The target is a bacterial ABM domain-containing protein, and the sequence we work with may be just one domain of it. The site is mostly helical: two stretches of helix offer nonpolar side chains among charged ones, with small contributions from a strand and a loop. Our binder is a nanobody. Every structure and outcome here is computed from a model, so take each as a plausible prediction that no measurement has checked.

Here is the target: MTTLFVRHEVSDYTSWRKIYDAFHQVQKANGVTAEAVYRATDNPNDITVTHEFATLEAAQAFSKLEELKAAMSKGGVLGTPTVWFANKT

And here is the starting nanobody: QVQLVESGGGLVQPGGSLRLSCAASGFTFDDAFMTWVRQAPGKGPEWIAVIYGDILIYRTDSTKGRFTISRDNAKNTLYLQMTSLKPEDTALYYCAKLGGRGWRIEYRGPGTQVTVSS

Predicted complex (target, then binder):
Amino acid sequence: MTTLFVRHEVSDYTSWRKIYDAFHQVQKANGVTAEAVYRATDNPNDITVTHEFATLEAAQAFSKLEELKAAMSKGGVLGTPTVWFANKT
Amino acid sequence: QVQLVESGGGLVQPGGSLRLSCAASGFTFDDAFMTWVRQAPGKGPEWIAVIYGDILIYRTDSTKGRFTISRDNAKNTLYLQMTSLKPEDTALYYCAKLGGRGWRIEYRGPGTQVTVSS
Repeated sequence: MTTLFVRHEVSDYTSWRKIYDAFHQVQKANGVTAEAVYRATDNPNDITVTHEFATLEAAQAFSKLEELKAAMSKGGVLGTPTVWFANKT
Repeated sequence: QVQLVESGGGLVQPGGSLRLSCAASGFTFDDAFMTWVRQAPGKGPEWIAVIYGDILIYRTDSTKGRFTISRDNAKNTLYLQMTSLKPEDTALYYCAKLGGRGWRIEYRGPGTQVTVSS
């Protein structure tokens, strides 16, 4: 069970969240089994997103989707996201 | 009363181009998930692309680089620009309004036939 973590700041949470939510079906089609959105307590526009997958390979493939990257940028993601993978124990 | 009406289909030679239009009424068009779906005889439906506002959400690999979804919110119209058409693109093309987090079709039009044949 592999989790993809994506952390980035957003310019406006409400606007970003509408765009993020629009990708729910794309997440399911690409093997996301669970997701969560976290807002940092000291900066509510500092967002960490988790996506769970059955395999690392699925998580890596999902992290490389070009349309998702483009849509997140249009949706107000600032700068380059921090991305990492971890196994749930 | 939601209405979606497609137009622009027809018979075209391989390599040709068409622009499909979908006139929409009865809902807030600029805040809706919109899609083009095609259905060929004997095959299941294929979602070609999904758009929300000006943001592309999904595009199928089989038409990538050849088909472009777009919208004109002032005219409440969804478009599909089709280029480099192939015989396998022959299908009934219809536009649809989708639900937010899911791609459940809430409303669809009757469709416009595209036939690619020499």

Residues are numbered sequentially along each chain, not by an antibody scheme. Each round makes a substitution in the best design so far, which we call the reference, and is judged against it.

## Round 1: D54W

We begin in the nanobody's CDR2 with D54W, a large predicted loss. Asp54 only grazes the target's Lys74, yet with tryptophan there the model cannot place the binder reliably. Perhaps a negative charge near that lysine helps, or perhaps the loop cannot accommodate a big ring. The starting design remains the reference.

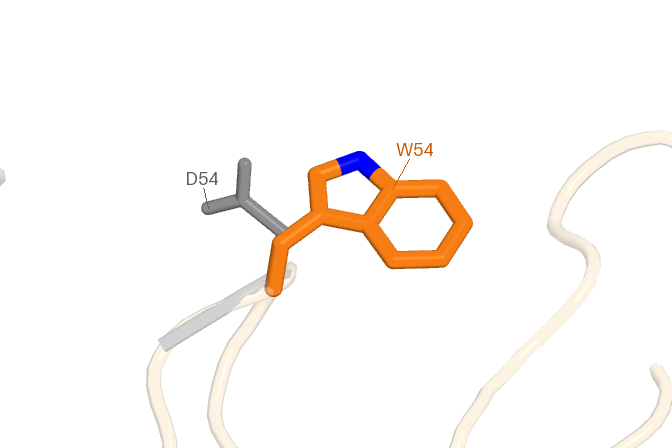
D54W laid onto the reference pose, with the old side chain gray and the new one orange; target residues, blue in the close-ups, are too distant to be drawn here. Only one of the repeated predictions is pictured each time, with dashes for its possible hydrogen bonds; the description keeps to bonds found in a majority of the models.

## Round 2: Y52K

Next is Y52K, also in CDR2, and it is predicted to destabilize the complex severely. Tyr52 rests against the target's Ile19, while the lysine variant has no dependable binding geometry. A likely reason is that an aromatic ring covers a nonpolar side chain much better than a flexible chain ending in a charge.

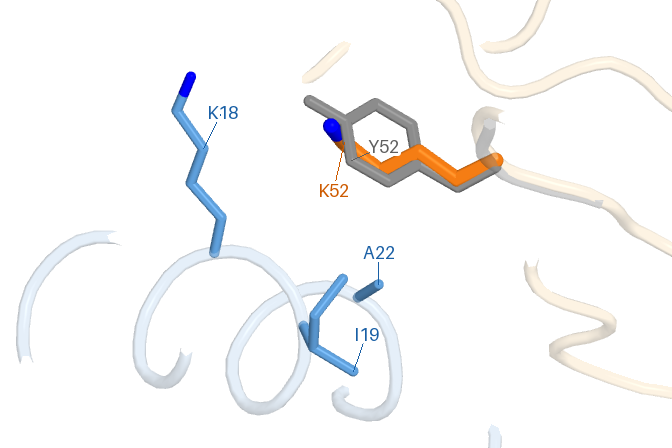
Y52K overlaid on the reference pose, beside target residues Lys18, Ile19 and Ala22.

## Round 3: D31E

In CDR1, D31E is predicted to weaken binding greatly. Asp31 makes only light contact with the target's Lys18, and with glutamate the binder's position becomes uncertain. The charge is the same and the side chain just one methylene longer, so the contacts do not explain a loss this large.

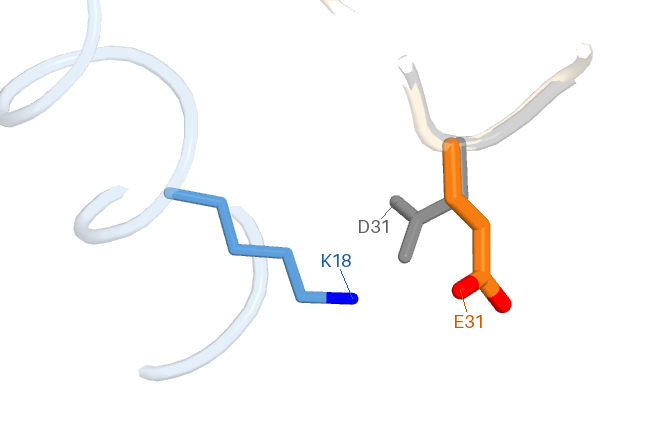
D31E superimposed on the reference pose, with the target's Lys18.

## Round 4: R101F

Moving to CDR3, R101F leaves predicted binding essentially unchanged. Arg101 forms salt bridges with the target's Asp21 and Glu35, and both lies against and hydrogen bonds to its His24. It also sits near the target's Arg17, another positive charge.

Phenylalanine gives up those polar bonds but lies against Asp21 and His24. Ring packing and relief from repulsion may offset what is lost. With no advantage either way, the reference keeps arginine.

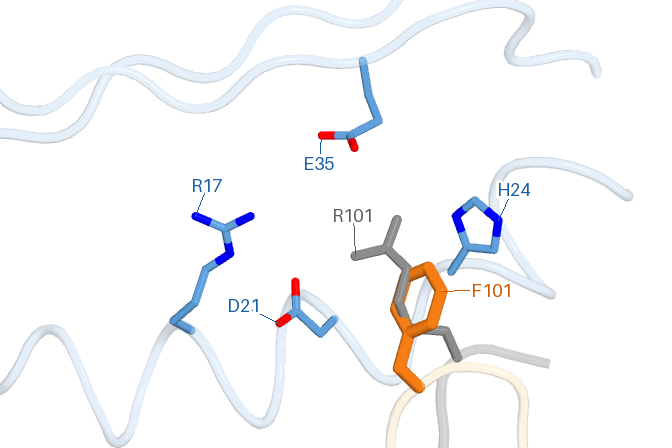
R101F among target residues Arg17, Asp21, His24 and Glu35.

## Round 5: I57L

Back in CDR2, I57L gives a predicted loss. Ile57 sits against the target's Ala22 and Phe23, and the leucine variant cannot be positioned with confidence. The two side chains have the same size and similar hydrophobicity but branch at different carbons, which suggests that this patch is sensitive to shape.

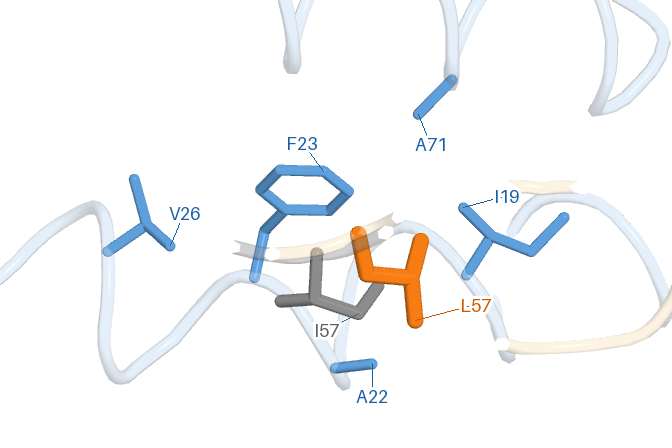
I57L with target residues Ile19, Ala22, Phe23, Val26 and Ala71.

## Round 6: I57F

At the same position, I57F is predicted to destabilize the complex strongly. In place of isoleucine's fit against the target's Ala22 and Phe23, we get no trustworthy arrangement. Phenylalanine is nonpolar too, but its rigid ring is probably too bulky for the space.

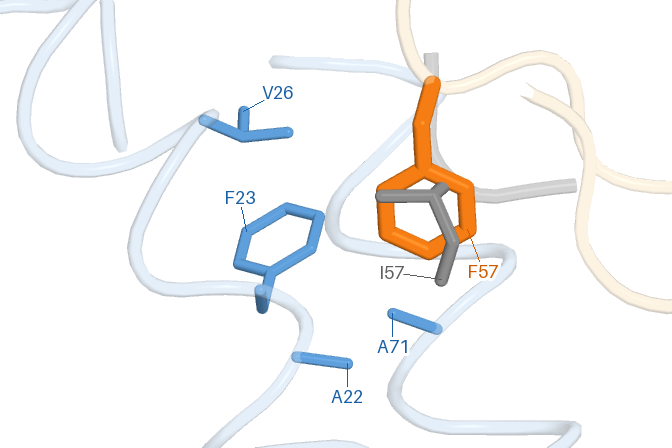
I57F with target residues Ala22, Phe23, Val26 and Ala71.

## Round 7: R101N

We return to CDR3 for R101N, and the predicted loss is large. Arginine reaches the target's Asp21, His24 and Glu35, whereas with asparagine the model does not settle on a binding mode. Compare this with phenylalanine, which is tolerated in the same background. Losing the charge cannot be the whole story; a short amide probably supplies neither the salt bridges nor enough surface to replace them.

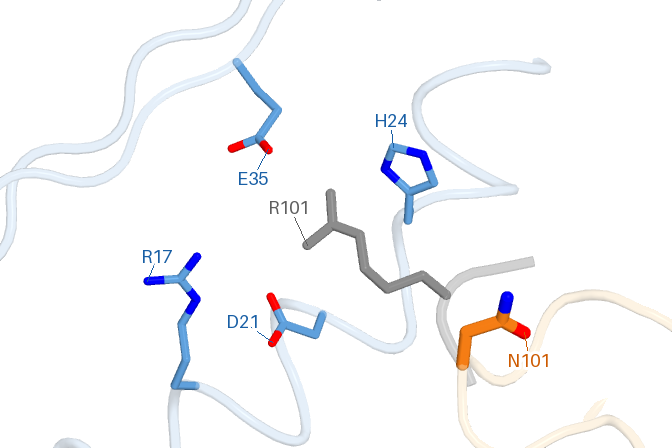
R101N laid onto the reference pose, with target residues Arg17, Asp21, His24 and Glu35.

## Round 8: R59P

R59P, in CDR2, is predicted to weaken binding sharply. Arg59 makes a salt bridge with the target's Glu67, and the proline variant's placement is unreliable. Proline cannot pair with a carboxylate, and it also restricts the backbone and removes an amide hydrogen. Either the lost charge or the altered backbone could be responsible.

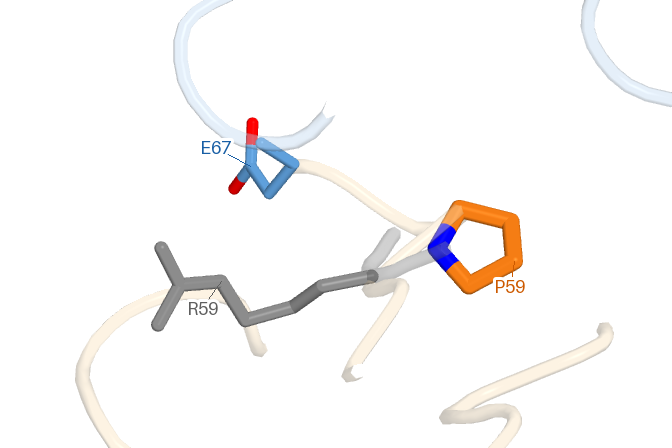
R59P overlaid on the reference pose, next to the target's Glu67.

## Round 9: D54Q

With D54Q in CDR2, we see a heavy predicted loss. Aspartate's slight contact with the target's Lys74 gives way to a complex the model is unsure of. Glutamine is polar and much smaller than tryptophan, so a bulky ring is not the common factor. Both replacements are neutral and longer than aspartate, pointing to its charge or its role in shaping the loop, though so faint a contact cannot settle the matter.

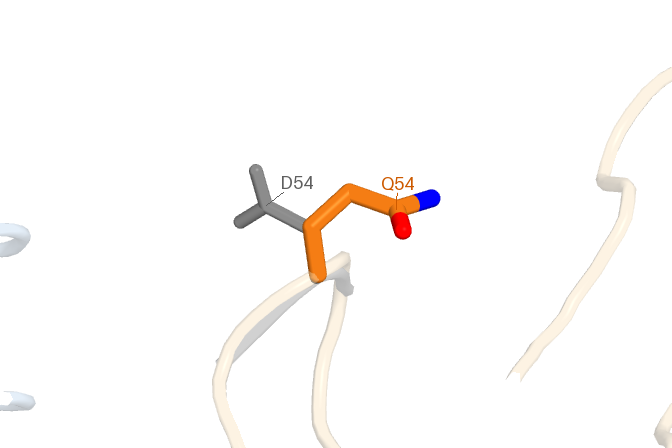
D54Q superimposed on the reference pose, with no target residue near enough to draw.

## Round 10: G102D

Now G102D, in CDR3, which is predicted to stabilize the complex. Gly102 only brushes the target's Gln25, and Asp102 does the same, so the direct contact does not account for the gain.

There are differences nearby, however. In this model the binder's Trp103 hydrogen bonds to the backbone of the target's Ala22, and the backbone of the binder's Arg101 bonds to the target's Gln25. Replacing a flexible glycine may favor a loop shape that presents these neighbors better. G102D is carried forward in the new reference.

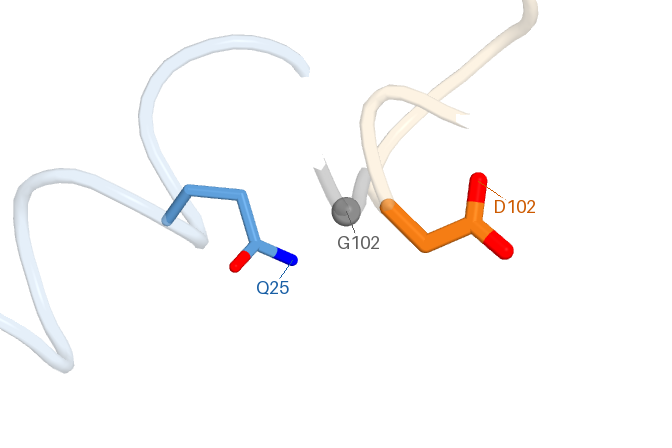
G102D beside the target's Gln25.

## Round 11: W103T

One position along, W103T is predicted to destabilize the complex severely. Besides its hydrogen bond to the target's Ala22 backbone, Trp103 lies across the target's Gln25 and Val26. With threonine, no convincing placement emerges. Threonine can donate a hydrogen bond, but it probably lacks the reach and the broad face of the indole ring.

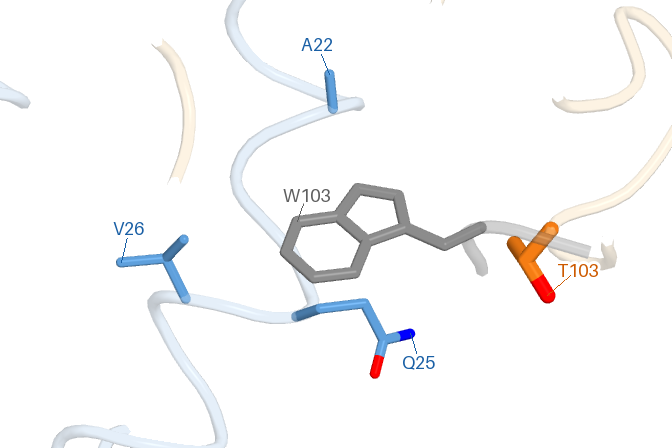
W103T laid onto the reference pose, with target residues Ala22, Gln25 and Val26.

## Round 12: Y58F

Y58F in CDR2 makes no appreciable difference to predicted binding. Tyr58 leans on the target's Val26, and Phe58 keeps that contact. Since only the hydroxyl is removed, we can infer that the ring does the useful work against this nonpolar residue. The reference retains tyrosine.

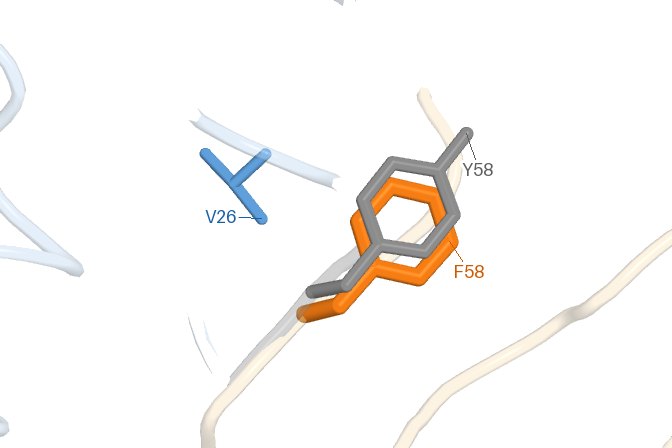
Y58F beside the target's Val26.

## Round 13: W103S

For W103S in CDR3, the predicted loss is large. Tryptophan's contacts with the target's Ala22, Gln25 and Val26 give way to an uncertain binding geometry. Serine is smaller still than threonine, and the result supports the idea that a small hydroxyl side chain cannot cover this part of the helix.

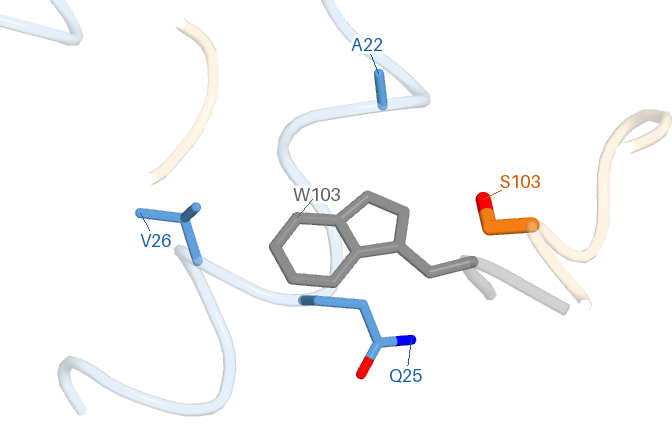
W103S overlaid on the reference pose, with target residues Ala22, Gln25 and Val26.

## Round 14: I57D

In CDR2, I57D is predicted to weaken binding drastically. Isoleucine meets the target's Ala22 and Phe23 with a purely nonpolar surface, and the aspartate variant cannot be placed reliably. Burying a carboxylate there would likely strip away its water without offering a partner. Together with leucine and phenylalanine, this suggests that the position needs both nonpolar chemistry and a particular shape.

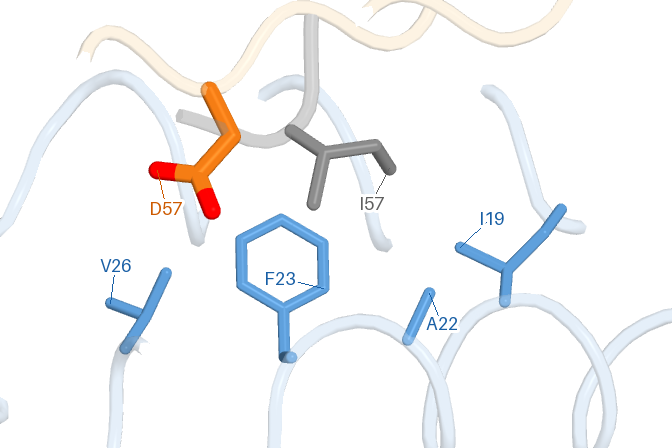
I57D superimposed on the reference pose, with target residues Ile19, Ala22, Phe23 and Val26.

## Round 15: W103R

W103R in CDR3 brings a steep predicted loss. Where tryptophan covers the target's Gln25 and Val26 and bonds to its Ala22 backbone, arginine leaves the binder's position in doubt. Arginine is long and a good hydrogen bond donor, so those properties alone seem insufficient. What all three replacements lack is a rigid, largely nonpolar aromatic surface.

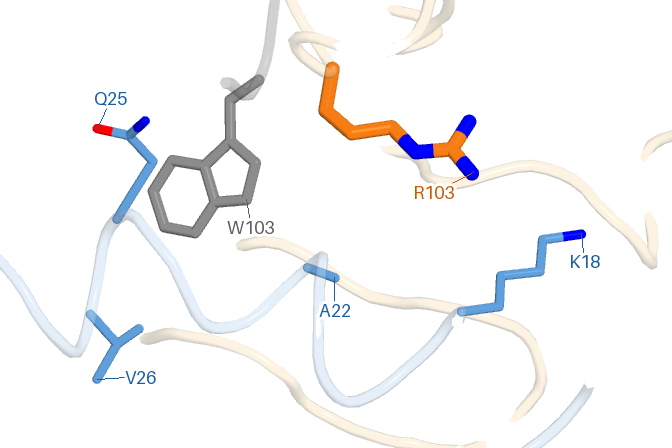
W103R laid onto the reference pose, with target residues Lys18, Ala22, Gln25 and Val26.

## Round 16: R101F

R101F comes up again, now alongside Asp102, and it is predicted to destabilize the complex. Like arginine, Phe101 contacts the target's Asp21 and His24 and bonds through its backbone to the target's Gln25. The repulsion from Arg17 goes, but so do the salt bridge to Glu35 and the hydrogen bond to His24.

There are also losses farther away, all at the target's Lys18: its salt bridge with the binder's Asp31 and its packing with the binder's Phe33 and Tyr52. The binder may be sitting differently, which could explain why a substitution that is neutral in round 4 is costly here. Arg101 stays.

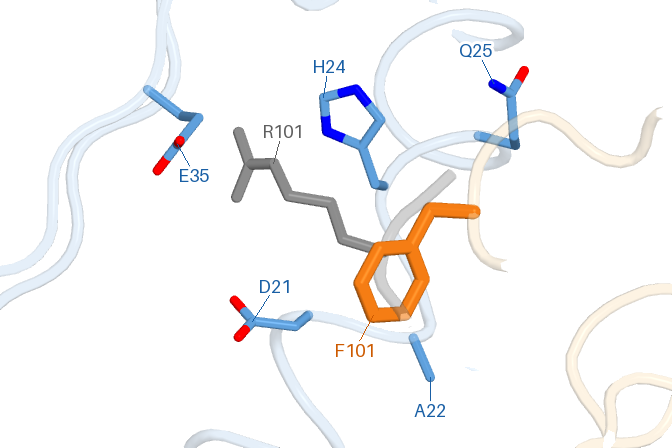
R101F with target residues Asp21, Ala22, His24, Gln25 and Glu35.

## Round 17: F33L

In CDR1, F33L gives a predicted gain. Phe33 touches the target's Lys18 and Ala22, while Leu33 keeps only the alanine contact. The smaller, more adaptable side chain may sit more comfortably against the helix, although the contacts alone do not show why it does better. Leu33 joins Asp102 in the reference.

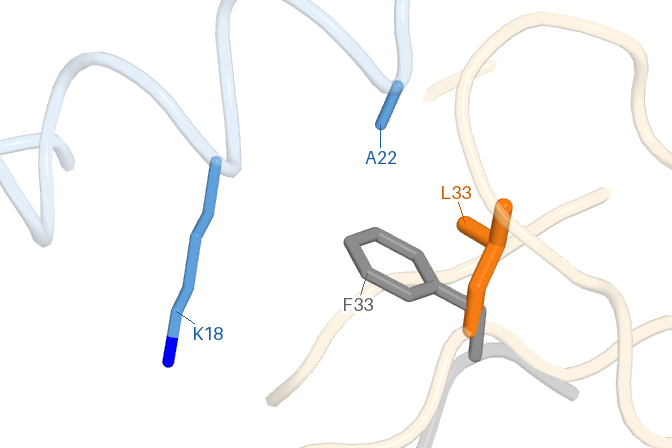
F33L beside target residues Lys18 and Ala22.

## Round 18: L56I

L56I, in CDR2, is predicted to strengthen binding. Leu56 presses against the target's Glu67, whereas Ile56 only skims that residue and the target's Phe23. Drawing a nonpolar group back from a carboxylate may help, or branching close to the backbone may steady the loop; both explanations are tentative. This substitution is kept.

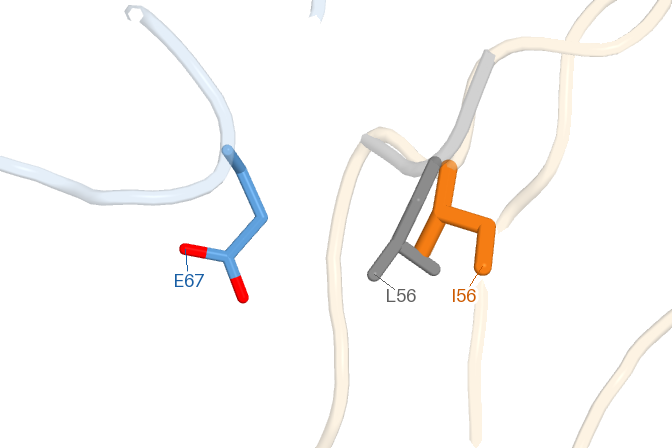
L56I beside the target's Glu67.

## The final design

The best design overall is F33L/L56I/G102D, a large predicted gain over the start, and its interface is modelled with confidence.

Its sequence is: QVQLVESGGGLVQPGGSLRLSCAASGFTFDDALMTWVRQAPGKGPEWIAVIYGDIIIYRTDSTKGRFTISRDNAKNTLYLQMTSLKPEDTALYYCAKLGGRDWRIEYRGPGTQVTVSS

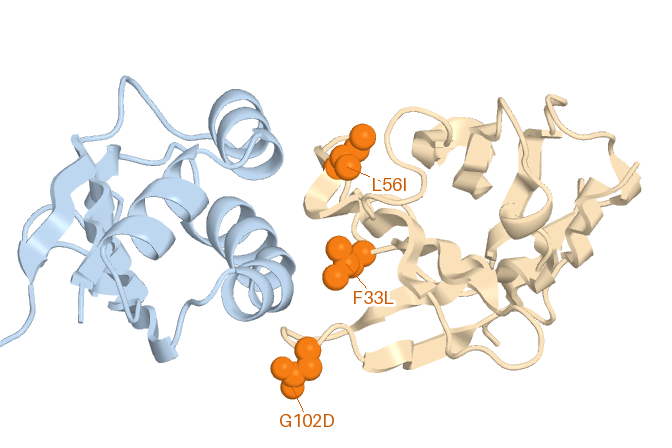
The whole final complex, with the target pale blue, the binder pale orange and the side chains of F33L/L56I/G102D as orange spheres.

So what does this target want from a binder? The predictions favor well-fitted nonpolar side chains over its helices. The binder's Ile57 meets the target's Ala22 and Phe23, and even leucine is a poorer match. Its Trp103 covers the target's Gln25 and Val26 while bonding to the Ala22 backbone, and its Tyr52 covers the target's Lys18 and Ile19. At binder position 58, either tyrosine or phenylalanine serves against Val26. The binder's Ile55 contacts the target's Ile19, Ala71 and Lys74, though no round tests it.

Around that core, the predictions favor complementary charges: binder Asp31 with target Lys18, binder Arg59 with target Glu66 and Glu67, and binder Arg101 with target Asp21 and Glu35. They also favor keeping the binder's Asp54, whose backbone bonds to the target's Lys74 in the final model. The gains come at binder positions with modest direct contact, from leucine at 33, isoleucine at 56 and aspartate at 102.

As for what to avoid in the binder, the predictions argue against reshaping or charging position 57, trading the rings at 52 and 103 for polar or charged side chains, and putting proline at 59. At 101 they disfavor asparagine and, once Asp102 is present, phenylalanine. And they favor leaving the short aspartates at 31 and 54 alone, since even glutamate at the first or glutamine at the second brings a large predicted loss.